The target is a DUF3558 domain-containing protein from an unclassified Rhodococcus.

Target sequence: MSGTAEPVAMELFDPCTVIPDEAIRAAGADPATKDDSGPLNSDQWRYCTWTSASHFLGVQSTTRTMEEIRRNDTTVNADAVLIDQRTDAMTYQLDIASDRNCVVAFPWARGVITVLIDVKLSVVSENDPCAAAIASATALAPYLPN

Starting binder sequence: MLKEFIKELESKPTNKAKFKYGTKIYRAVRNDELKHKLTKVMARYYGGQEADDKMIKVFIDILKEEANK

Predicted complex (target, then binder):
């Protein structure tokens, strides 16, 4: 096996370990429901999820770029958004779930952090997924790397 | 039913085709917990990663587990 990569570089942001429970409560989800993505986690991609009564909240850390995400064939409705002092964030939706899903993406030195909302089917008509994603991203932004 | 969908998914010639068929299965799911489990896997593709063998295997394993309940 070849070697070592060399700095893999510094560790990828790990949302399951770094984001404190109080931030998750402020983002509207239940910290006791924390769940990671198990075998899919890697040095290039980490994902952590939590649940509330109305939606699932996910925080993704990926080494992909904002442009790679914007060009992805599942990305629709991409639009710039201001989250507190972060001027380079975007919202986007997923083509297969645009009635209930929305994502806020933040670039940083090692890739992109996303805050994803999936509204539960039972309440999808009563909830705006992008409003929820912006609110959750706003609550989480102080804990995300820049 | 679900077993038949899994068989059809497995018959697709590429991982991208398997993923795209998997989105058809996903749209049909009405159980929030199963839909969430599938979303956790699909989120990797949504984040710009390729639909690789590992992702597809985990997606299929979730469906097979559900089919055996």
């Amino acid at each position: 096996m070849s070697g070592t990569a060399e700095p893999v570089a510094m560790e990828l942001f790990d949302p399951c370990t770094v984001i404190p429970d109080e931030a998750i409560r402020a983002a509207g989800a239940d910290p006791a429901t924390k769940d990671d993505s198990g075998p899919l986690n890697s040095d290039q991609w980490r994902y952590c999820t939590w649940t509330s009564a109305s939606h699932f909240l996910g925080v993704q850390s990926t080494t992909r770029t904002m442009e790679e995400i914007r060009r992805n064939d599942t990305t629709v409705n991409a639009d710039a958004v201001l989250i507190d002092q972060r001027t380079d964030a975007m919202t986007y939706q997923l083509d297969i779930a645009s009635d209930r899903n929305c994502v806020v993406a933040f670039p940083w030195a090692r890739g992109v952090i996303t805050v994803l909302i999936d509204v539960k089917l039972s309440v999808v008509s009563e909830n705006d997924p992008c409003a929820a994603a912006i609110a959750s991203a706003t609550a989480l932004a102080p804990y995300l790397p820049n | 039913m679900l077993k038949e969908f899994i068989k059809e998914l497995e018959s697709k010639p590429t991982n991208k085709a398997k993923f795209k068929y998997g989105t058809k299965i996903y749209r049909a799911v009405r159980n929030d917990e199963l839909k969430h489990k599938l979303t956790k896997v699909m989120a990797r593709y949504y984040g710009g990663q390729e639909a690789d063998d590992k992702m597809i295997k985990v997606f299929i394993d979730i469906l097979k587990e559900e089919a055996n309940k």

All structures and all shifts in binding described here are computed predictions, and none has been checked by experiment.

Round 1 applies p.Ala43Leu to the starting binder, our first template. Ala43, in helix 3, rests against target Tyr47. The mutation is predicted to diminish binding and is not kept. Leucine reaches target Leu116 as well, but binder Lys16 and Lys20 lose their salt bridges to target Asp73, and binder Lys40 its hydrogen bond to the target's Asp36 backbone. The extra bulk probably disturbs how the binder sits.

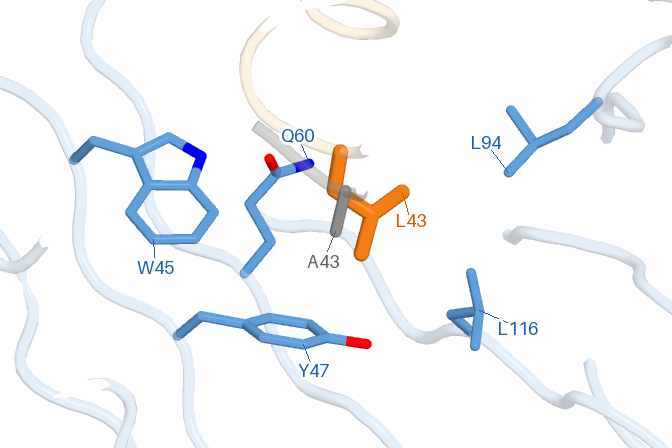
Binder p.Ala43Leu, with the old side chain gray, the new one orange, and target residues including Tyr47 and Leu116 blue. Only one of the repeated predictions is pictured each time, with dashes for its possible hydrogen bonds; the text counts only contacts that most of the models share.

Round 2 tests p.Arg27Phe in helix 2, where the arginine lies against target Ile96. This variant scores below the template. The ring contacts target Leu94, Ile96 and Ala97, and its backbone bonds to target Arg100, but binder Thr23 and Tyr26 leave Ile96 and the binder's Lys20 salt bridge goes. The new contacts seem not to repay those they displace.

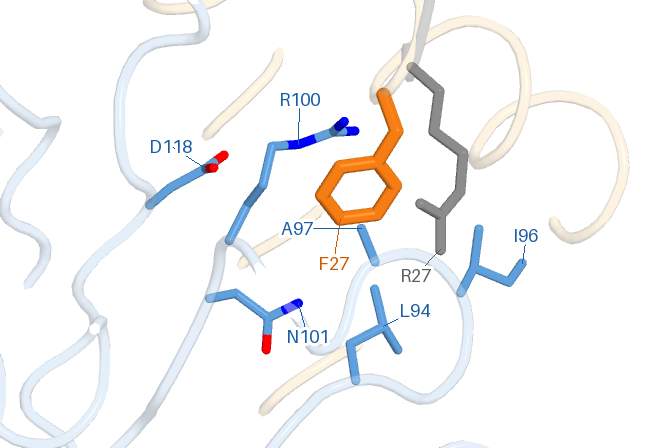
Binder p.Arg27Phe near target Leu94, Ile96, Ala97 and Arg100, with the old binder overlaid on the new pose.

Round 3 brings p.Glu50Gly to the loop after helix 3, where the glutamate only grazes target Arg64. The variant comes out ahead in the prediction and becomes the template. Gly50 has no lasting target contact, but the backbone of binder Gly47 gains a hydrogen bond to target Gln60. Glycine's flexibility may let the end of the helix settle more closely.

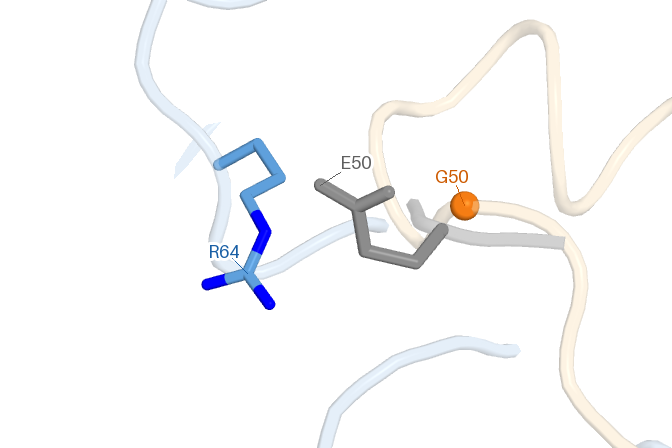
Binder p.Glu50Gly beside target Arg64.

Round 4 tries p.Arg27Met. In the current template, this arginine leans on target Ile96 and hydrogen-bonds to the backbone of target Asp95 and Ile96. The variant underperforms badly in silico. Methionine keeps the packing without those bonds, and binder Lys20 loses its bridge to target Asp73. Arginine's polar tip evidently supplies something that a nonpolar chain cannot.

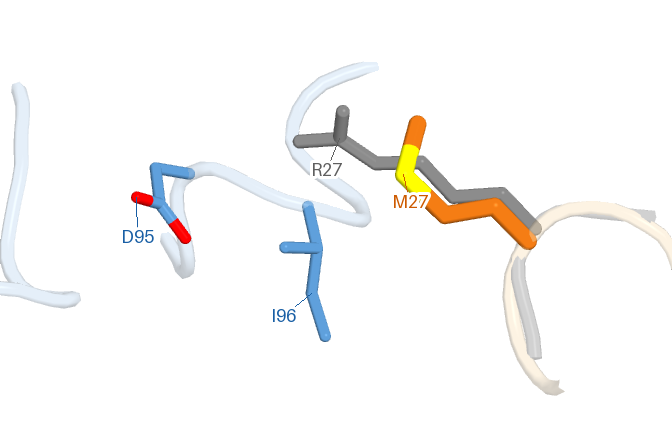
Binder p.Arg27Met with target Asp95 and Ile96.

In round 5 the mutation is p.Gln49Glu. This loop glutamine touches target Trp45 and hydrogen-bonds to the target's Thr62 and Gln44 backbone. The result scores far below the template. Glutamate stays on Trp45 and pairs with target Arg64, but the glutamine's hydrogen bonds vanish, as do the binder's salt bridges to target Asp73. A new ion pair can apparently cost more elsewhere than it gains locally.

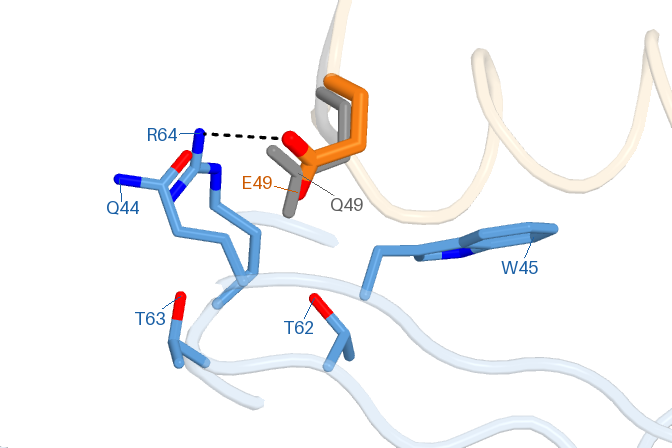
Binder p.Gln49Glu among target Gln44, Trp45, Thr62 and Arg64.

Round 6 combines p.Glu33Ala + p.Gly48Ala. Glu33, in helix 3, brushes target Phe56, while the loop's Gly48 bonds through its backbone to target Arg64. Predicted binding is essentially unchanged, and the template stays. Ala33 makes no persistent contact; Ala48 keeps the backbone bond and nestles against target Arg64 and Glu68. Binder Tyr46 loses its backbone bond to target Asn72, so small gains and losses may cancel.

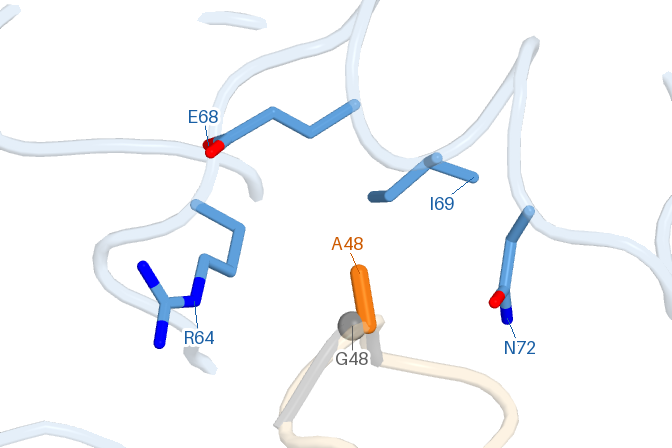
Binder p.Gly48Ala near target Arg64, Glu68, Ile69 and Asn72.

Round 7 introduces p.Arg30Phe in the loop before helix 3, where the arginine has only glancing contact with target Leu121. The variant comes out behind in the prediction. Phenylalanine meets Leu121 just as lightly, and the contacts do not explain the decline.

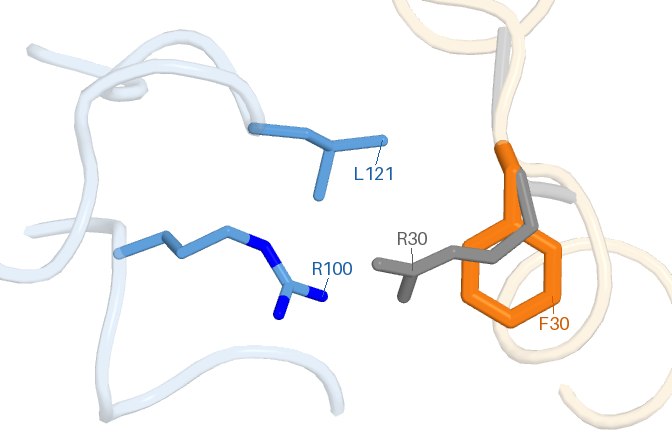
Binder p.Arg30Phe with target Arg100 and Leu121.

Round 8 moves to helix 4 with p.Met55Phe, at a residue that just reaches target Leu40. The mutation is predicted to diminish binding sharply. The ring finds no stable target contact, while binder Met42 no longer presses on target Ile96, nor binder Tyr45 on target Asp73. Such indirect effects suggest that methionine helps maintain the binder's own shape.

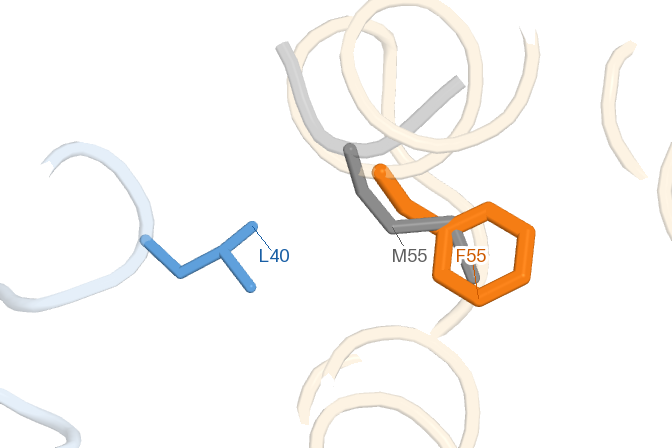
Binder p.Met55Phe near target Leu40.

Round 9 pairs p.Asp32Tyr + p.Gln49Asn. Asp32, in helix 3, sits against target Phe56, Lys120 and Leu121 and bonds to the Leu121 backbone; Gln49 engages target Gln44, Trp45 and Thr62. The pair underperforms in silico. Tyr32 merely skims Phe56 and Leu121, and the shorter Asn49 trades its partners for target Arg64. Both sites give up contacts, so either could be responsible.

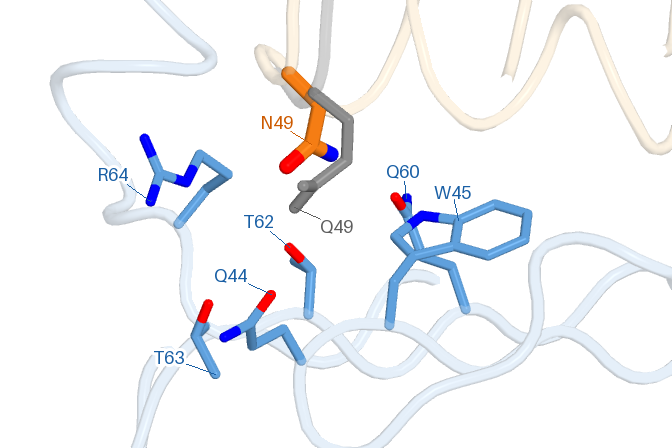
Binder p.Gln49Asn among target Gln44, Trp45, Thr62 and Arg64.

Round 10 examines p.Tyr46Phe in helix 3. The tyrosine lies against target Thr74, Leu94 and Ile96, with a backbone hydrogen bond to target Asn72. The mutation is predicted to boost binding and joins p.Glu50Gly in the template. Phenylalanine retains the same contacts, so they offer no direct explanation. Plausibly, this largely nonpolar patch prefers a ring without a hydroxyl, which is costly to pull out of water.

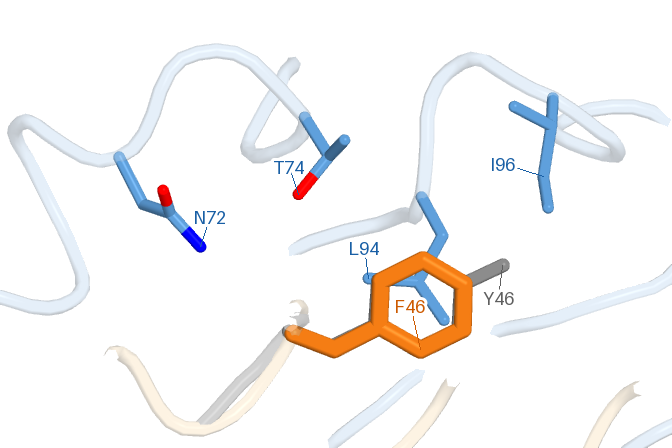
Binder p.Tyr46Phe with target Asn72, Thr74, Leu94 and Ile96.

Round 11 makes p.Tyr26Phe + p.Gln49Leu. Tyr26, in helix 2, touches target Ile96 and hydrogen-bonds to target Arg100; Gln49 still meets target Gln44, Trp45 and Thr62. The variant outperforms the template in silico, and both mutations are carried forward. Phe26 stays on Ile96 and Leu49 lies against Gln44 and Trp45. The old side chains' hydrogen bonds are gone, as is the bond from binder Gly48 to target Arg64. Nonpolar packing may compensate, although neither mutation can be credited alone.

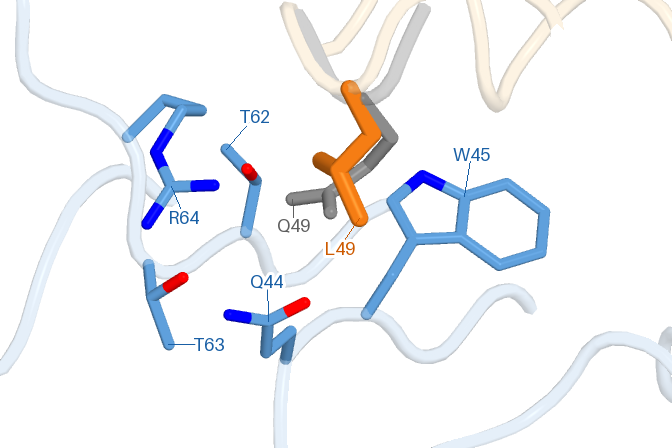
Binder p.Gln49Leu beside target Gln44, Trp45, Thr62 and Arg64.

Round 12 tests p.Arg27Ile. Here the arginine bonds to the backbone of target Asp95 and rests on target Ile96. Isoleucine scores below the template. It loses the bond and scarcely reaches Ile96, probably because a short, branched hydrocarbon offers neither arginine's length nor its hydrogen-bond donors.

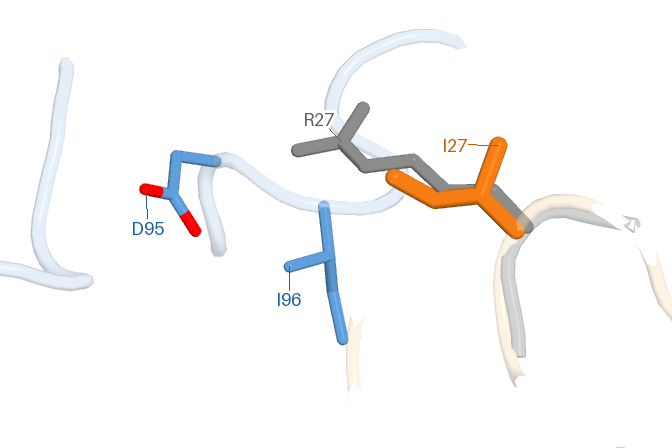
Binder p.Arg27Ile with target Asp95 and Ile96.

Round 13 turns to p.Tyr45Lys in helix 3. The tyrosine covers target Asp73 and Thr74, hydrogen-bonds to Asp73, and bonds through its backbone to target Asn72. The variant comes out far behind in the prediction. Lysine keeps the backbone bond and forms a salt bridge with Asp73, but the binder shifts and its Lys16 and Lys20 lose that same partner. Another positive charge may simply compete for an acid that is already well paired.

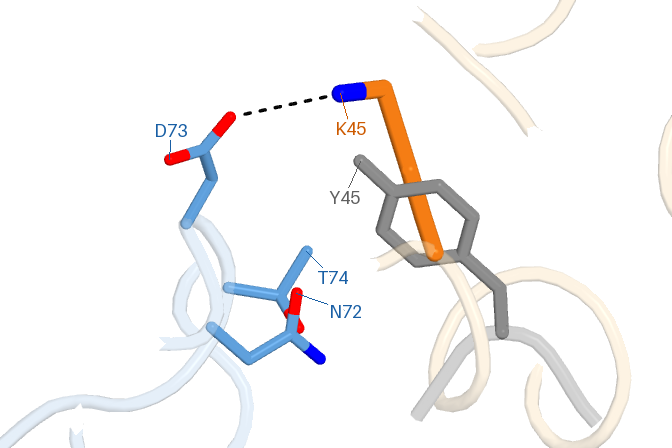
Binder p.Tyr45Lys with target Asn72, Asp73 and Thr74.

Round 14 stays at this position with p.Tyr45Phe, removing only the hydroxyl that bonds to target Asp73. This is predicted to diminish binding greatly. Of the residue's contacts, just the backbone bond to target Asn72 survives; the binder moves, and its salt bridges to Asp73 break. Compare round 10: the same substitution has the opposite effect here, probably because this hydroxyl has a partner and helps position the binder.

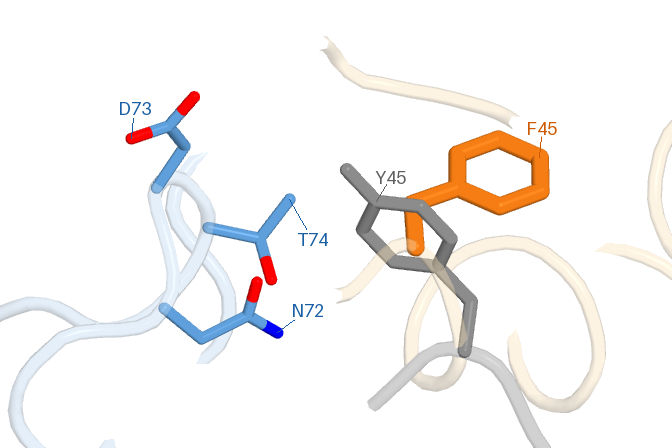
Binder p.Tyr45Phe with target Asn72, Asp73 and Thr74.

Round 15 combines p.Met42Gln + p.Met55Phe. Met42, in helix 3, presses on target Ile96, and Met55 grazes target Leu40. The combination scores far below the template. Both new residues touch those partners only faintly, though binder Lys35 gains a salt bridge to target Asp118. Polar glutamine may suit Ile96 poorly, but p.Met55Phe was already very costly alone, so the effect at position 42 remains uncertain.

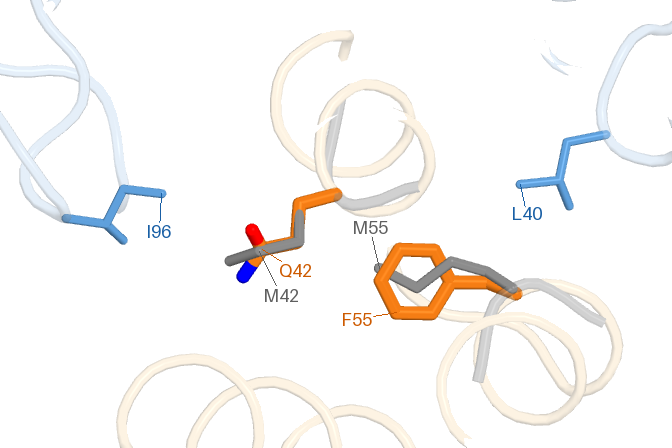
Binder p.Met42Gln + p.Met55Phe with target Leu40 and Ile96.

In round 16, p.Gly47Lys alters the end of helix 3, where the glycine backbone hydrogen-bonds to target Gln60 and Thr62. The variant underperforms by a wide margin in silico. Lysine loses these bonds and only brushes target Asn72 and Asp73, while the repositioned binder gives up its salt bridges to Asp73. Such a close backbone approach likely leaves no room for a long side chain.

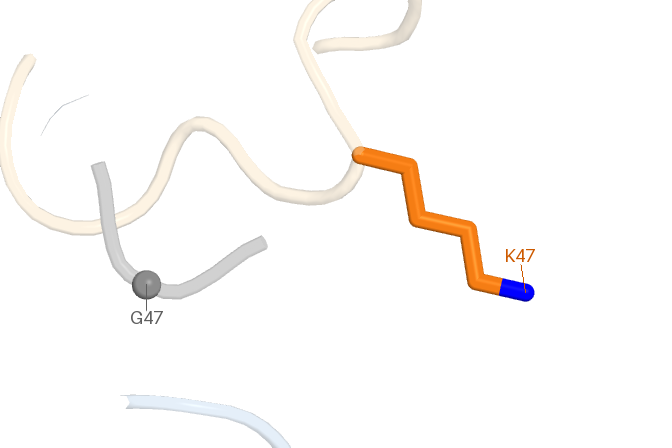
Binder p.Gly47Lys, with the old binder overlaid on the new pose and no target residue near enough to draw.

Round 17 tries p.Lys20Leu, at a helix 2 lysine that forms a salt bridge with target Asp73. Leucine comes out behind in the prediction. It holds no steady contact with the target, and binder Arg27 loses its bond to the target's Asp95 backbone. The lysine's charge therefore appears to contribute.

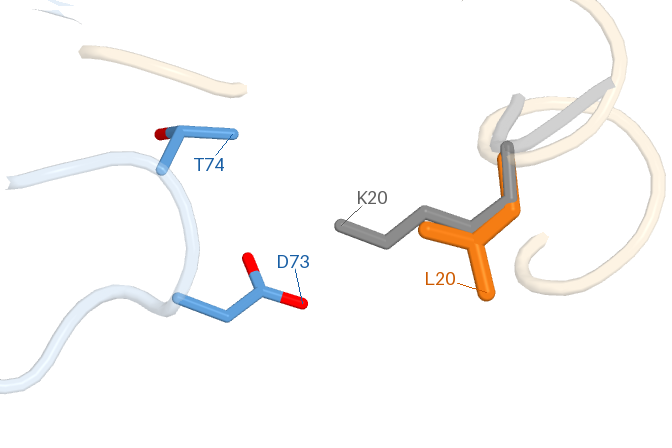
Binder p.Lys20Leu near target Asp73 and Thr74.

Round 18 tests p.Met55Gln, revisiting the helix 4 methionine at the fringe of target Leu40. The mutation is predicted to diminish binding severely. Glutamine makes no lasting target contact, and the binder shifts, losing its salt bridges to target Asp73 and its Thr23 contact with target Ile96. Since an aromatic and a polar replacement both fare poorly, methionine's flexible, nonpolar chain probably supports packing within the binder.

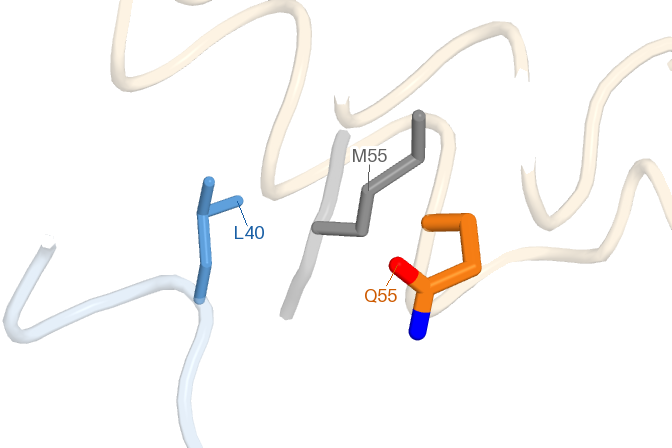
Binder p.Met55Gln near target Leu40.

Round 19 makes p.His36Leu + p.Arg44Glu, both in helix 3. His36 sits on target Thr49 and Phe56; Arg44 lies against target Trp45 and bonds to the target's Leu40 backbone. The variant scores far below the template. Its placement on the target is too uncertain for new contacts to be read. Losing the histidine's fit or reversing the arginine's charge could each matter, and their effects cannot be separated.

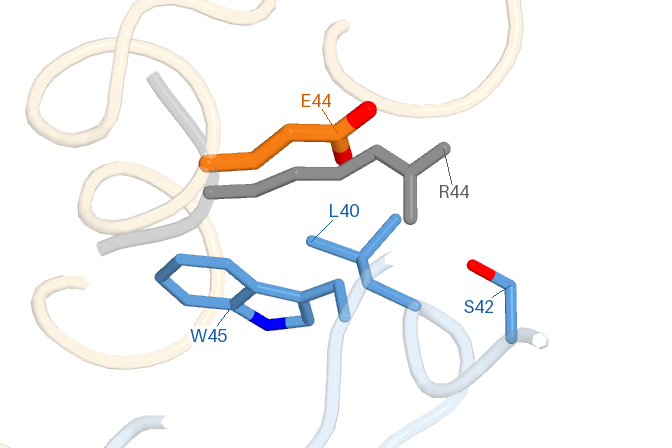
Binder p.Arg44Glu with target Leu40, Ser42 and Trp45.

The best design overall is the template from round 11, which carries p.Tyr26Phe + p.Tyr46Phe + p.Gln49Leu + p.Glu50Gly. It far outperforms the starting binder in silico, and its interface is modelled with confidence.

Final binder sequence: MLKEFIKELESKPTNKAKFKYGTKIFRAVRNDELKHKLTKVMARYFGGLGADDKMIKVFIDILKEEANK

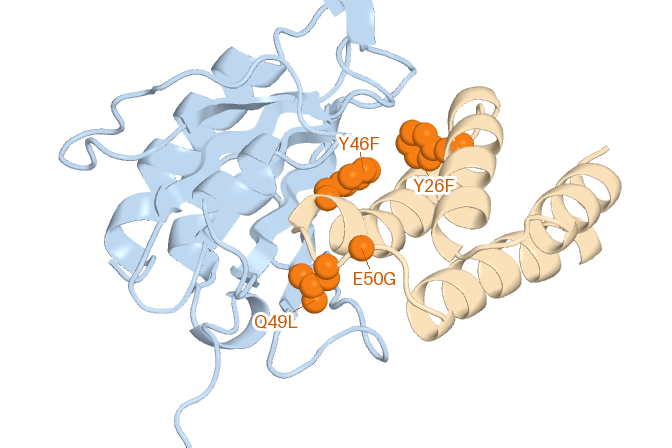
The whole final complex, with the target pale blue, the binder pale orange, and side chains that differ from the start as orange spheres.

For this target, the predictions favor an interface carried by binder helix 3. Its Tyr45 offers a hydroxyl to target Asp73, its Phe46 lays a plain ring on target Thr74, Leu94 and Ile96, and its small Ala43 and Gly47 allow a close approach. The same helix places Asp32 and His36 on target Phe56, Lys40 by target Asp35, Met42 on target Ile96 and Arg44 on target Trp45, although none of these was varied alone.

From binder helix 2, the predictions favor lysines at 16 and 20 facing target Asp73, and arginine at 27 reaching the target backbone. In the binder's loop after helix 3 they favor glycine at 50, and leucine at 49 when paired with phenylalanine at 26. Binder position 55 does best as methionine despite its minimal target contact.

The changes to avoid in the binder, by these predictions, are bulk at 43 or 47, nonpolar replacements at 20, 27 or 30, an acid at 49, and loss of Tyr45 or Met55. A new local contact is not expected to help if it comes at the price of the salt bridges to target Asp73.